# Fitting an antibody Fv to a bacterial XRE family regulator

A protein surface that mixes greasy side chains with charged ones poses an awkward problem: a binder must cover the former without stripping the latter of water and leaving them unpaired. The largely helical site considered here, on a bacterial XRE family transcriptional regulator, sets leucine and aromatic rings among arginines and glutamates. All complexes are computer models, and the binding outcomes drawn from them are predictions, not measurements.

Target: MRRTASYNEELSQRLRRPAYAREFIASLMVGDDGLSAEDALRQTIQIMGVKEFAALTGVPSSNLVAFVKGRRSLKPETLDQLLKPFKLRTRIILEKAS

Starting Fv: VH: EVQLVESGGGLVQPGGSLRLSCAASGFDIYDYAMHWVRQAPGKGLEWVGWIDTEGGDTDYADSVKGRFTISADTSKNTAYLQMNSLRAEDTAVYYCARGLIRLRYWGQGTLVTVSS VL: DIQMTQSPSSLSASVGDRVTITCRASQDIIFLLAWYQQKPGKAPKLLIYSASGLQSGVPSRFSGSGSGTDFTLTISSLQPEDFATYYCQQSYSSRFTFGQGTKVEIK

Folding the sequences together gives this model.
């Protein structure tokens, strides 16, 4: 997914609000083909913009580009660091197998 | 737990003014956008406008721009719709709603009738 | 503004029928589409958000699909309480817009 064809500055600005970002990320993870938290975050960074996300988190843009392109899998601690501006963290939930 | 209550509707003459209130409870309106949506009798839903309470940013449908103003008082957890230069076509039930991506919570609406 | 066009404007169906309502956006809105149910004299009720997310408390017979410009609400087995008007709404722009509505009548 490339930024230039579908970039929406107004949506990017809304994503920089923690409550909005939490709802947006959660919405990517629901449904039959819901994304993993990691992939939901990748799409959120792409839609917000790498530069804008870097400014929000203090993480260098080059690290975010590598993550977004799928060249880097993240340790849970690093994923939680990227989620911190949104007041989110990951947890493991055990569910009954059907 | 989350509740929105509109008030201030009534009968008003064309050219008149009216202020609607939307009292929120169960959440802090600072964290969400507050929307106004109206529905003329027998018609569909029409988005009126919104306020981003954190930044104070507003936007309006073209049909009301320049005549309606949305504001919020976060200390009272209340949003407002100031309606000026009212016209007959502004006759509708006015809903307030909370949402950022979706309008999950709605008030029950308040009727505004603009008639001579 | 982003125009939302629903089809059909109304339909009649029997209890147990599969009902499909479509919504088309005038531009790409990715997945930022919600569906609402409204019964006479009541406020709208959110059914589906983000194209396919089922809102808490909504029966599983409701489902949503689509992305980009074309979206569908499906009721897999119509029940008597589903007699209502349905609206789609985009949130891709902060200037929300609704479809014109689809009235579902049970026959």
């Amino acid at each position: 997914m490339r930024r230039t064809a579908s970039y929406n500055e107004e949506l990017s600005q809304r994503l920089r609000r923690p409550a909005y970002a939490r709802e947006f990320i959660a919405s990517l993870m629901v449904g039959d083909d819901g994304l993993s938290a990691e992939d939901a975050l990748r799409q959120t960074i792409q839609i917000m913009g790498v530069k804008e996300f870097a400014a929000l988190t203090g993480v260098p843009s080059s690290n975010l580009v590598a993550f977004v392109k799928g060249r880097r899998s993240l340790k849970p601690e690093t994923l939680d660091q990227l989620l911190k501006p949104f007041k989110l963290r990951t947890r493991i939930i055990l569910e009954k197998a059907s | 737990e989350v509740q929105l209550v509109e008030s201030g509707g009534g009968l008003v003459q064309p050219g008149g003014s009216l202020r609607l209130s939307c009292a929120a409870s169960g959440f802090d309106i600072y964290d969400y956008a507050m929307h106004w949506v109206r529905q003329a009798p027998g018609k569909g839903l029409e988005w009126v406008g919104w306020i981003d309470t954190e930044g104070g940013d507003t936007d309006y449908a073209d049909s009301v721009k320049g005549r309606f103003t949305i504001s919020a008082d976060t200390s009272k957890n209340t949003a407002y719709l100031q309606m000026n230069s009212l016209r007959a076509e502004d006759t509708a039930v006015y809903y307030c709603a909370r949402g950022l991506i979706r309008l999950r919570y709605w008030g029950q609406g308040t009727l505004v009738t603009v008639s001579s | 503004d982003i125009q939302m066009t629903q089809s059909p404007s109304s339909l009649s169906a029997s209890v147990g029928d599969r009902v499909t309502i479509t919504c088309r956006a005038s531009q790409d809105i990715i997945f930022l589409l919600a569906w609402y149910q409204q019964k006479p004299g009541k406020a709208p009720k959110l059914l589906i958000y983000s194209a396919s997310g089922l809102q808490s408390g909504v029966p599983s017979r409701f489902s949503g699909s689509g992305s980009g410009t074309d979206f569908t609400l499906t009721i897999s087995s119509l029940q008597p309480e589903d007699f209502a008007t349905y609206y789609c709404q985009q949130s891709y722009s902060s200037r929300f817009t609704f479809g014109q509505g689809t009235k579902v009548e049970i026959k």

Numbering is sequential along each chain. Antibody residues carry a VH or VL label, and unlabelled residues are the target's. At the outset, CDR-H2 carboxylates pair with Arg17, CDR-H3 lies against Ala19, Tyr20 and Glu23, CDR-L1 covers Leu11 and Phe24, and CDR-L3 hydrogen-bonds to Glu10 and Arg14. Each variant is built on the running best and compared with it.

## 1. VH p.Arg102Lys

VH Arg102, in CDR-H3, only grazes Glu23. With lysine, predicted affinity is higher, and the variant becomes the running best. The new side chain keeps the positive charge and is just as marginal a contact, so the interface offers no clear explanation.

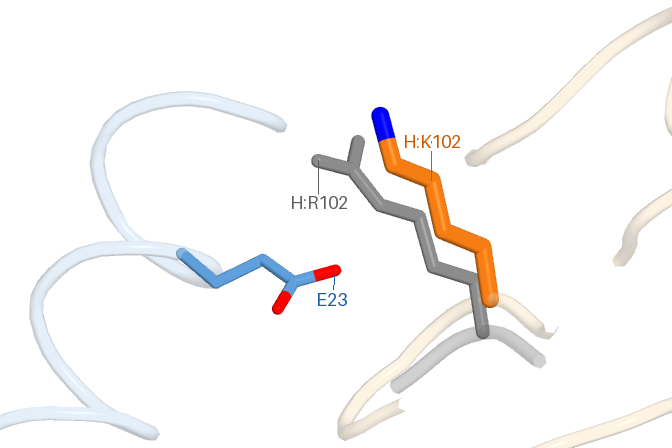
VH p.Arg102Lys beside Glu23, with the old side chain gray, the new one orange and target residues blue. Here and below, any dashes link polar atoms that lie close in one sampled model; the discussion ignores those that don't recur across predictions.

## 2. VL p.Ile30Tyr + p.Tyr49Ile

VL Ile30 in CDR-L1 brushes Leu11 and Ile47, while the framework residue VL Tyr49 rests on Val30. The pair is expected to reduce affinity and is dropped. VL Tyr30 hydrogen-bonds to the Ser6 backbone and meets Ile47, and VL Ile49 covers Ser27 and Val30. However, VL Tyr92 loses Leu11, a hydrophobic contact that may be worth more than the additions.

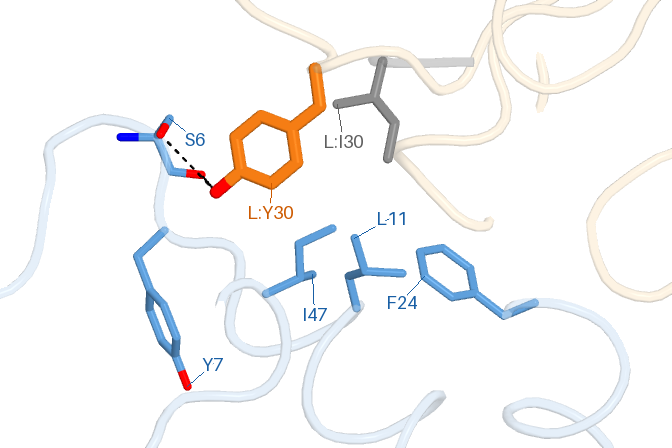
VL p.Ile30Tyr with Ser6, Tyr7, Leu11, Phe24 and Ile47.

## 3. VH p.Gly55Glu

VH Gly55, in CDR-H2, has no persistent target contact. Predicted binding is unchanged by glutamate, so the glycine stays. VH Glu55 leans on Arg17 without forming a salt bridge, perhaps adding little because that arginine already pairs with VH Asp52.

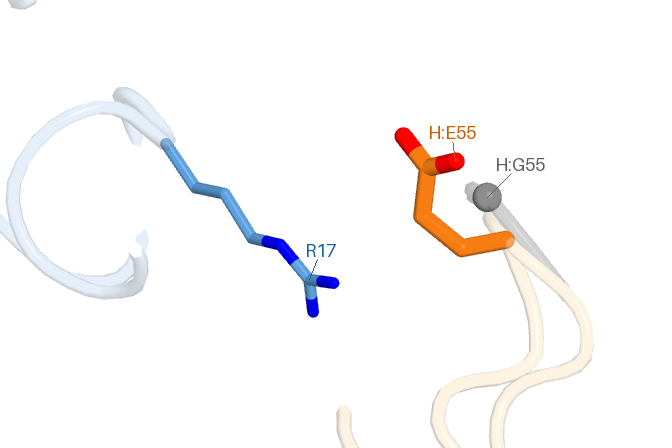
VH p.Gly55Glu next to Arg17.

## 4. VH p.Gly55Glu + p.Leu100Trp + VL p.Ser91Thr

VH Gly55 is free of the target, VH Leu100 in CDR-H3 lies on Ala19, Tyr20 and Glu23, and VL Ser91 in CDR-L3 makes a backbone hydrogen bond with Arg14. Predicted affinity stays level, and the running best stands. The tryptophan keeps the leucine's partners and joins VH Glu55 against Arg17, while VH Ile101 gains a backbone hydrogen bond with Glu23. VL Thr91 lacks the Arg14 bond, so gains and losses may cancel.

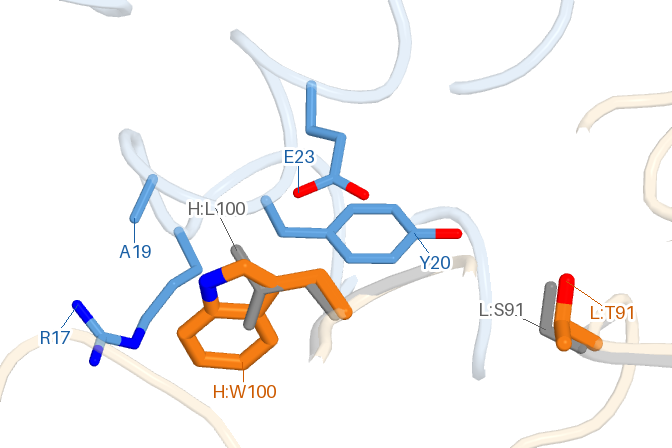
VH p.Leu100Trp and VL p.Ser91Thr with Arg17, Ala19, Tyr20 and Glu23.

## 5. VL p.Tyr92Gln

VL Tyr92, in CDR-L3, packs against Asn8 and Leu11 and makes backbone hydrogen bonds with Asn8 and Arg14. Glutamine is predicted to diminish binding and is discarded. Only a glancing contact with Leu11 survives, suggesting that a flexible polar amide is a poor cover for this leucine.

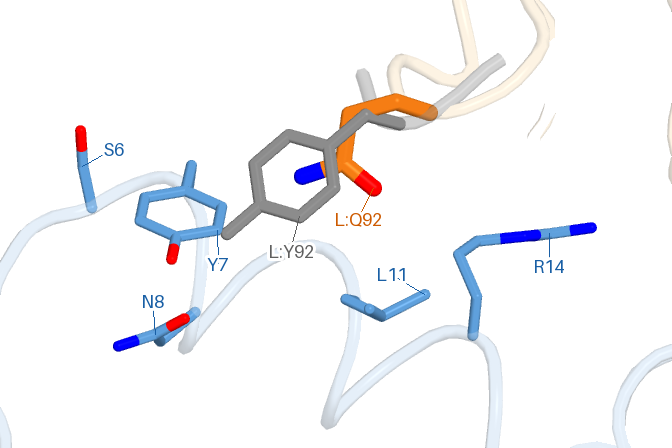
VL p.Tyr92Gln with Ser6, Tyr7, Asn8, Leu11 and Arg14.

## 6. VL p.Tyr49Arg

The ring of VL Tyr49 sits on Val30. With arginine there, predicted affinity is lower, so the tyrosine is retained. VL Arg49 scarcely reaches Val30 and the binding pose moves, plausibly because the ring's packing helps to seat the Fv.

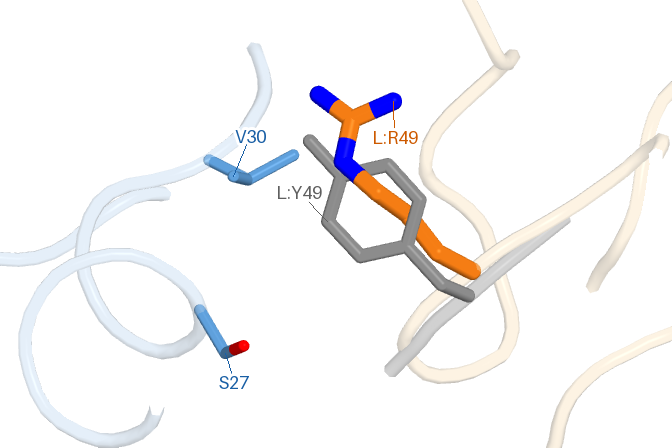
VL p.Tyr49Arg near Ser27 and Val30.

## 7. VH p.Asp52Tyr + VL p.Leu32Val

VH Asp52 in CDR-H2 forms a salt bridge with Arg17, and VL Leu32 in CDR-L1 contacts Leu11 and Phe24. Predicted binding is sharply reduced, and the variant is abandoned. No reliable pose emerges to inspect. Removing a charge partner and shortening a hydrophobic side chain could each be costly, but their effects cannot be separated.

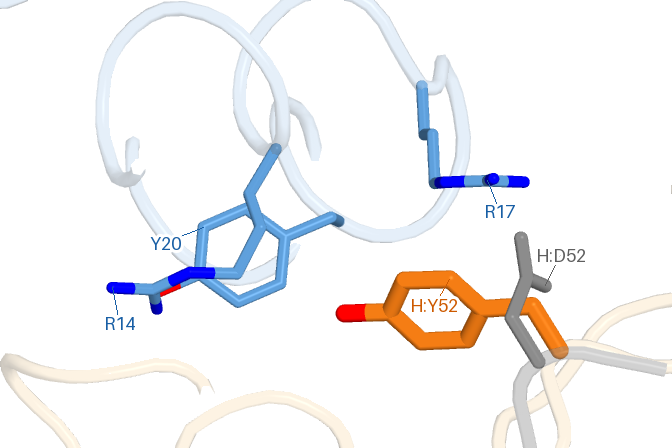
VH p.Asp52Tyr with Arg14, Arg17 and Tyr20.

## 8. VH p.Leu100Trp + VL p.Ser91Thr

VH Leu100 again starts on Ala19, Tyr20 and Glu23, and VL Ser91 is bonded through its backbone to Arg14. The pair is expected to enhance affinity and becomes the running best. The broad indole extends the packing to Arg17, and this time VL Thr91 keeps the Arg14 bond. VH Glu54 forms a salt bridge with Arg17, and the VH Ile101 backbone bonds to Glu23. Variant 4 differs only by VH Glu55, which seems to cancel the benefit in this setting, possibly by competing for Arg17.

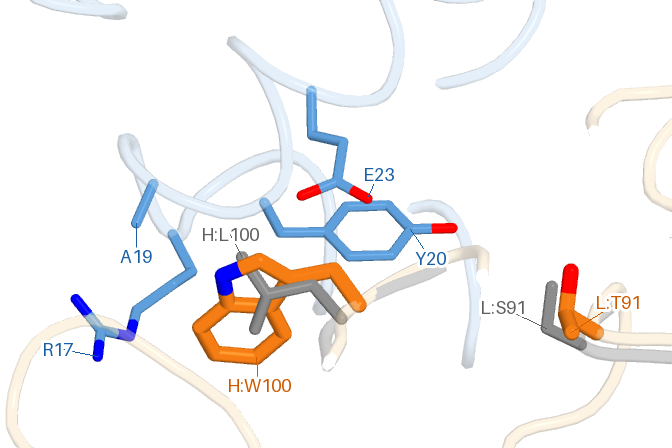
VH p.Leu100Trp and VL p.Ser91Thr alongside Arg17, Ala19, Tyr20 and Glu23.

## 9. VH p.Trp100Tyr + VL p.Gly53Pro

VH Trp100 spans Arg17, Ala19, Tyr20 and Glu23, whereas VL Gly53 in CDR-L2 just skims Val30. Predicted affinity is lower, and neither mutation is kept. The smaller tyrosine ring gives up Arg17, though the residue gains a backbone bond to Glu23. The proline packs against Val30 as VL Tyr49 loses it. Either lost contact could be responsible.

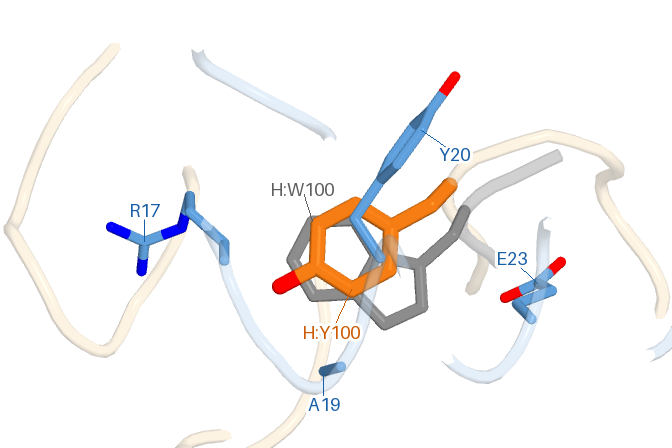
VH p.Trp100Tyr with Arg17, Ala19, Tyr20 and Glu23.

## 10. VL p.Phe31Leu + p.Leu32Phe + p.Ser94Ala

In CDR-L1, VL Phe31 covers Phe24 and Leu28, and VL Leu32 touches Phe24. In CDR-L3, VL Ser94 hydrogen-bonds to Glu10. Predicted binding is essentially unchanged, so the running best holds. VL Phe32 takes over Phe24 and Leu28 and adds Ser27 as VL Leu31 withdraws, which looks like the same hydrophobic cover rearranged. The alanine keeps the backbone bond to Glu10, but not the hydroxyl's.

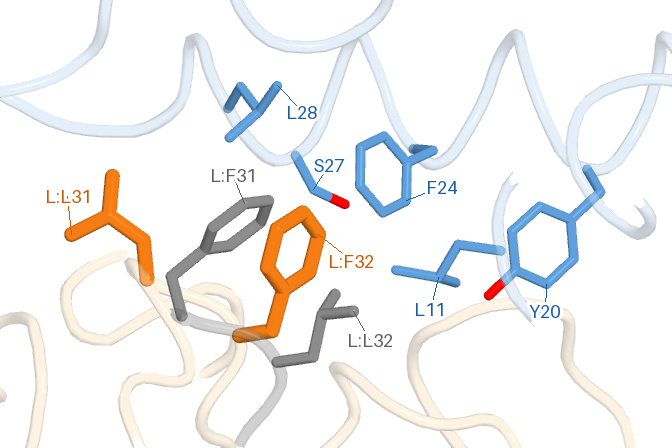
VL p.Phe31Leu and p.Leu32Phe with Leu11, Tyr20, Phe24, Ser27 and Leu28.

## 11. VH p.Asp31Pro + VL p.Tyr49Glu + p.Gly53Leu

VH Asp31 in CDR-H1 grazes Arg17 and Ala19, VL Tyr49 lies on Ser27 and Val30, and VL Gly53 skims Val30. Predicted affinity hardly moves, and the mutations are set aside. The proline meets Ala19, the glutamate keeps the tyrosine's packing and hydrogen-bonds to Ser27, and the leucine reaches Leu28, Val30, Asp33 and Gly34. Lost hydrogen bonds, from VL Ser50 to Ser27 and from the VL Ser94 backbone to Glu10, may offset these gains.

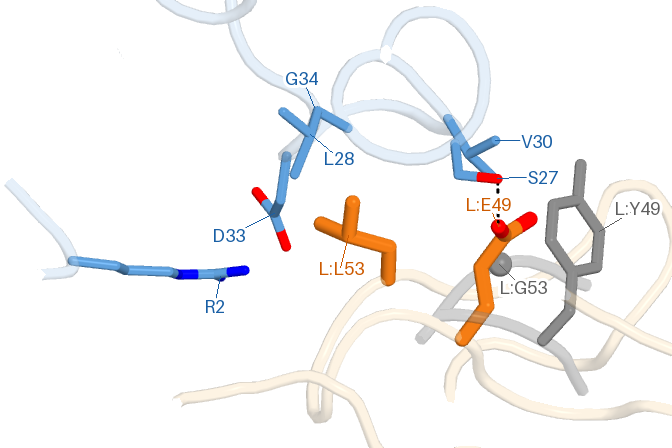
VL p.Tyr49Glu and p.Gly53Leu with Ser27, Leu28, Val30, Asp33 and Gly34.

## 12. VL p.Ile30Val + p.Tyr92Leu

VL Ile30 lightly touches Leu11, Phe24 and Ile47, while VL Tyr92 covers Asn8 and Leu11 and bonds through its backbone to Arg14. Together the mutations are predicted to diminish binding, and they are not adopted. The valine merely brushes Thr4, and the leucine keeps only the Arg14 bond. In this pose, trimming both side chains apparently leaves Leu11 poorly covered.

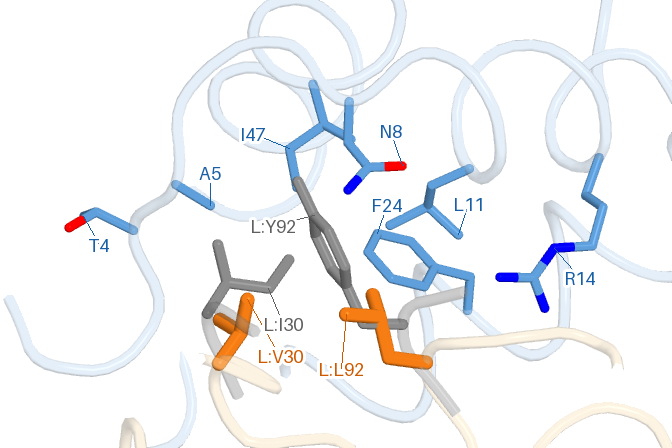
VL p.Ile30Val and p.Tyr92Leu with Thr4, Asn8, Leu11, Arg14, Phe24 and Ile47.

## 13. VH p.Gly55Glu + VL p.Ile30Val

VH Gly55 has no regular partner, and VL Ile30 sits at the edge of Leu11, Phe24 and Ile47. Predicted binding is reduced, leaving the running best in place. The glutamate only grazes Arg17, the valine only Thr4, and VL Tyr92 slips off Asn8. Packing seems to be surrendered for little return.

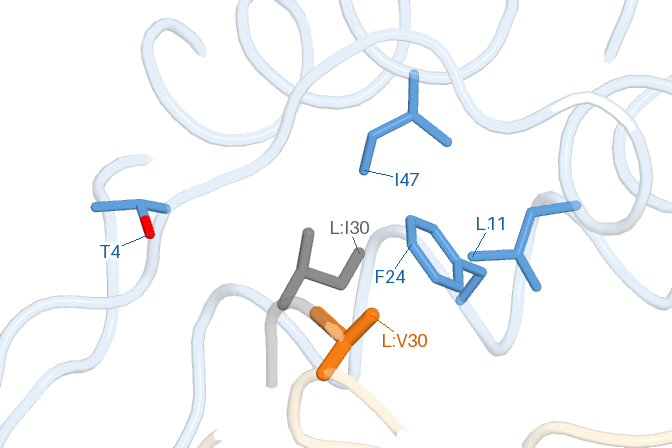
VL p.Ile30Val with Thr4, Leu11, Phe24 and Ile47.

## 14. VH p.Gly55Glu + VL p.Tyr92Leu + p.Phe96Pro

Neither VH Gly55 nor VL Phe96 in CDR-L3 steadily contacts the target, whereas VL Tyr92 engages Asn8, Leu11 and Arg14. This combination is predicted to boost binding and takes over as the running best.

The Fv settles into a different pose. VL Leu92 packs against Glu10 and Leu11 and keeps the Arg14 bond, while VH Glu55 lies on Arg17 and Pro18. VH Glu54 leaves Arg17 to pair with Arg22 and touch Lys87, and the VH Asp31 backbone also bonds to Arg22. VL Pro96 makes no steady contact but may reshape its loop, although no variant tests it alone.

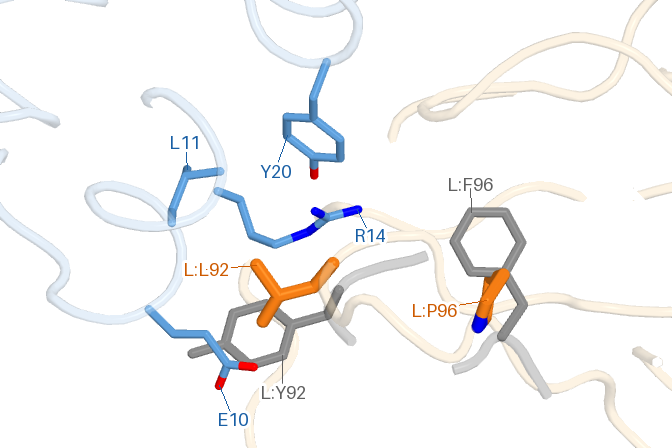
VL p.Tyr92Leu and p.Phe96Pro with Glu10, Leu11, Arg14 and Tyr20, the old binder superposed on the new pose.

## 15. VH p.Asp52Glu + VL p.Ser93Gln

VH Asp52 pairs with Arg17, and VL Ser93 in CDR-L3 lies on the fringe of Glu10 and Arg14. Predicted affinity is about the same, so neither is carried forward. The longer carboxylate preserves the salt bridge, suggesting that charge matters more than length here. The glutamine hydrogen-bonds to Glu10, but VH Trp100 loses its packing on Arg17.

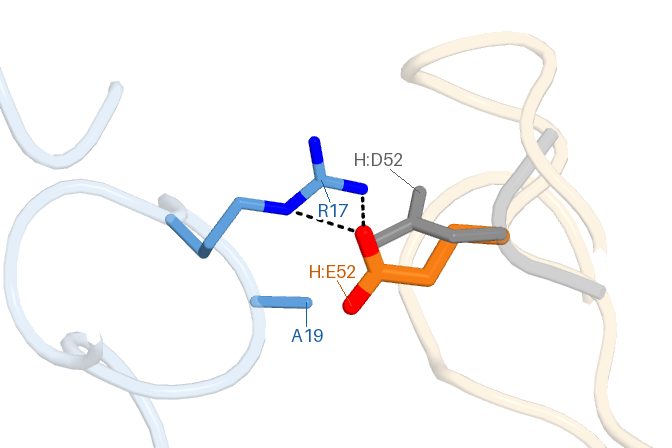
VH p.Asp52Glu with Arg17 and Ala19.

## 16. VH p.Gly99Leu + VL p.Tyr49Asp + p.Ser93Lys

VH Gly99 in CDR-H3 brushes Glu23, VL Tyr49 rests on Ser27, and VL Ser93 skims Glu10 and Arg14. Predicted affinity is far lower, and the variant is discarded. The model finds no dependable pose, so causes are guesses: leucine may crowd CDR-H3, aspartate may be too short to replace the ring, or lysine may repel Arg14.

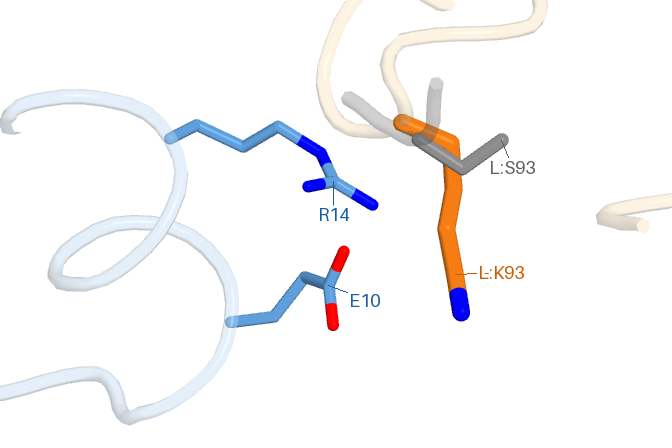
VL p.Ser93Lys near Glu10 and Arg14.

## 17. VL p.Ile30Val + p.Gly53Thr

VL Ile30 now packs against Asn8 and Leu11, and VL Gly53 has no lasting contact. Predicted binding is improved, and both mutations are kept. Unlike in variants 12 and 13, the valine holds Asn8 and Leu11, probably because the new pose brings them within reach. The threonine only grazes Val30, and VL Gln27 gains a hydrogen bond to Glu10. Neither mutation can be credited alone.

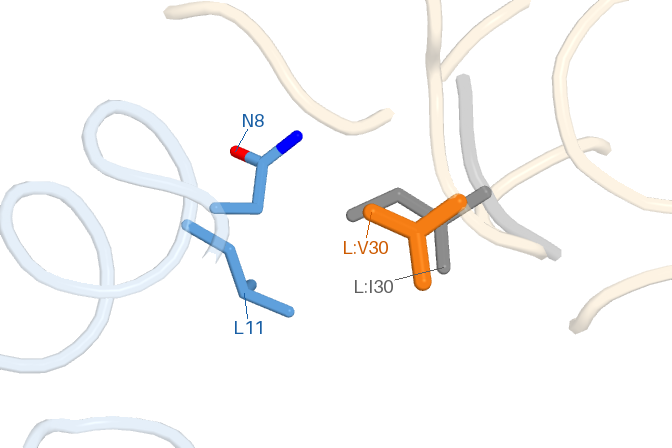
VL p.Ile30Val against Asn8 and Leu11.

## The resulting Fv and what the site asks for

Variant 17 is the overall best, with a confidently modelled interface and a predicted affinity far above the starting design's. It carries VH p.Gly55Glu + p.Leu100Trp + p.Arg102Lys and VL p.Ile30Val + p.Gly53Thr + p.Ser91Thr + p.Tyr92Leu + p.Phe96Pro.

Final Fv: VH: EVQLVESGGGLVQPGGSLRLSCAASGFDIYDYAMHWVRQAPGKGLEWVGWIDTEEGDTDYADSVKGRFTISADTSKNTAYLQMNSLRAEDTAVYYCARGWIKLRYWGQGTLVTVSS VL: DIQMTQSPSSLSASVGDRVTITCRASQDIVFLLAWYQQKPGKAPKLLIYSASTLQSGVPSRFSGSGSGTDFTLTISSLQPEDFATYYCQQTLSSRPTFGQGTKVEIK

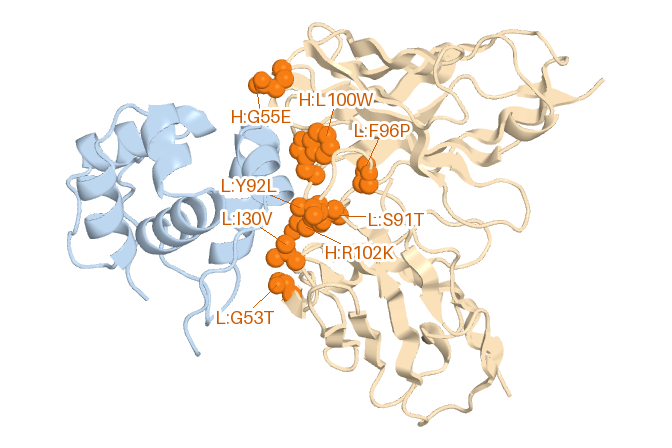
The final complex, with the target pale blue, the binder pale orange and side chains that differ from the start as orange spheres.

The predictions favor an acidic CDR-H2 facing the target's basic residues: VH Asp52 and Asp57 pair with Arg17, VH Glu54 with Arg22 and Lys87, and VH Glu55 with Lys87. They also favor a broad aromatic at VH 100, lying across Arg14, Arg17, Ala19 and Tyr20, with VH Ile101 beside it reaching Phe24. Leu11 and Phe24 call for nonpolar cover from VL 30, 31, 32 and 92, while backbone hydrogen bonds from CDR-H3 and CDR-L3 engage Glu23, Arg14 and Tyr20.

The models argue against glutamine at VL 92 and arginine at VL 49 and, less certainly, against losing the carboxylate at VH 52 or adding bulk at VH 99. Extra contacts at the rim are not enough in themselves, and the preferred side chain can depend on its setting: VH Glu55, VL Val30 and VL Leu92 all appear in variants with lower predicted affinity, yet all belong to the final design.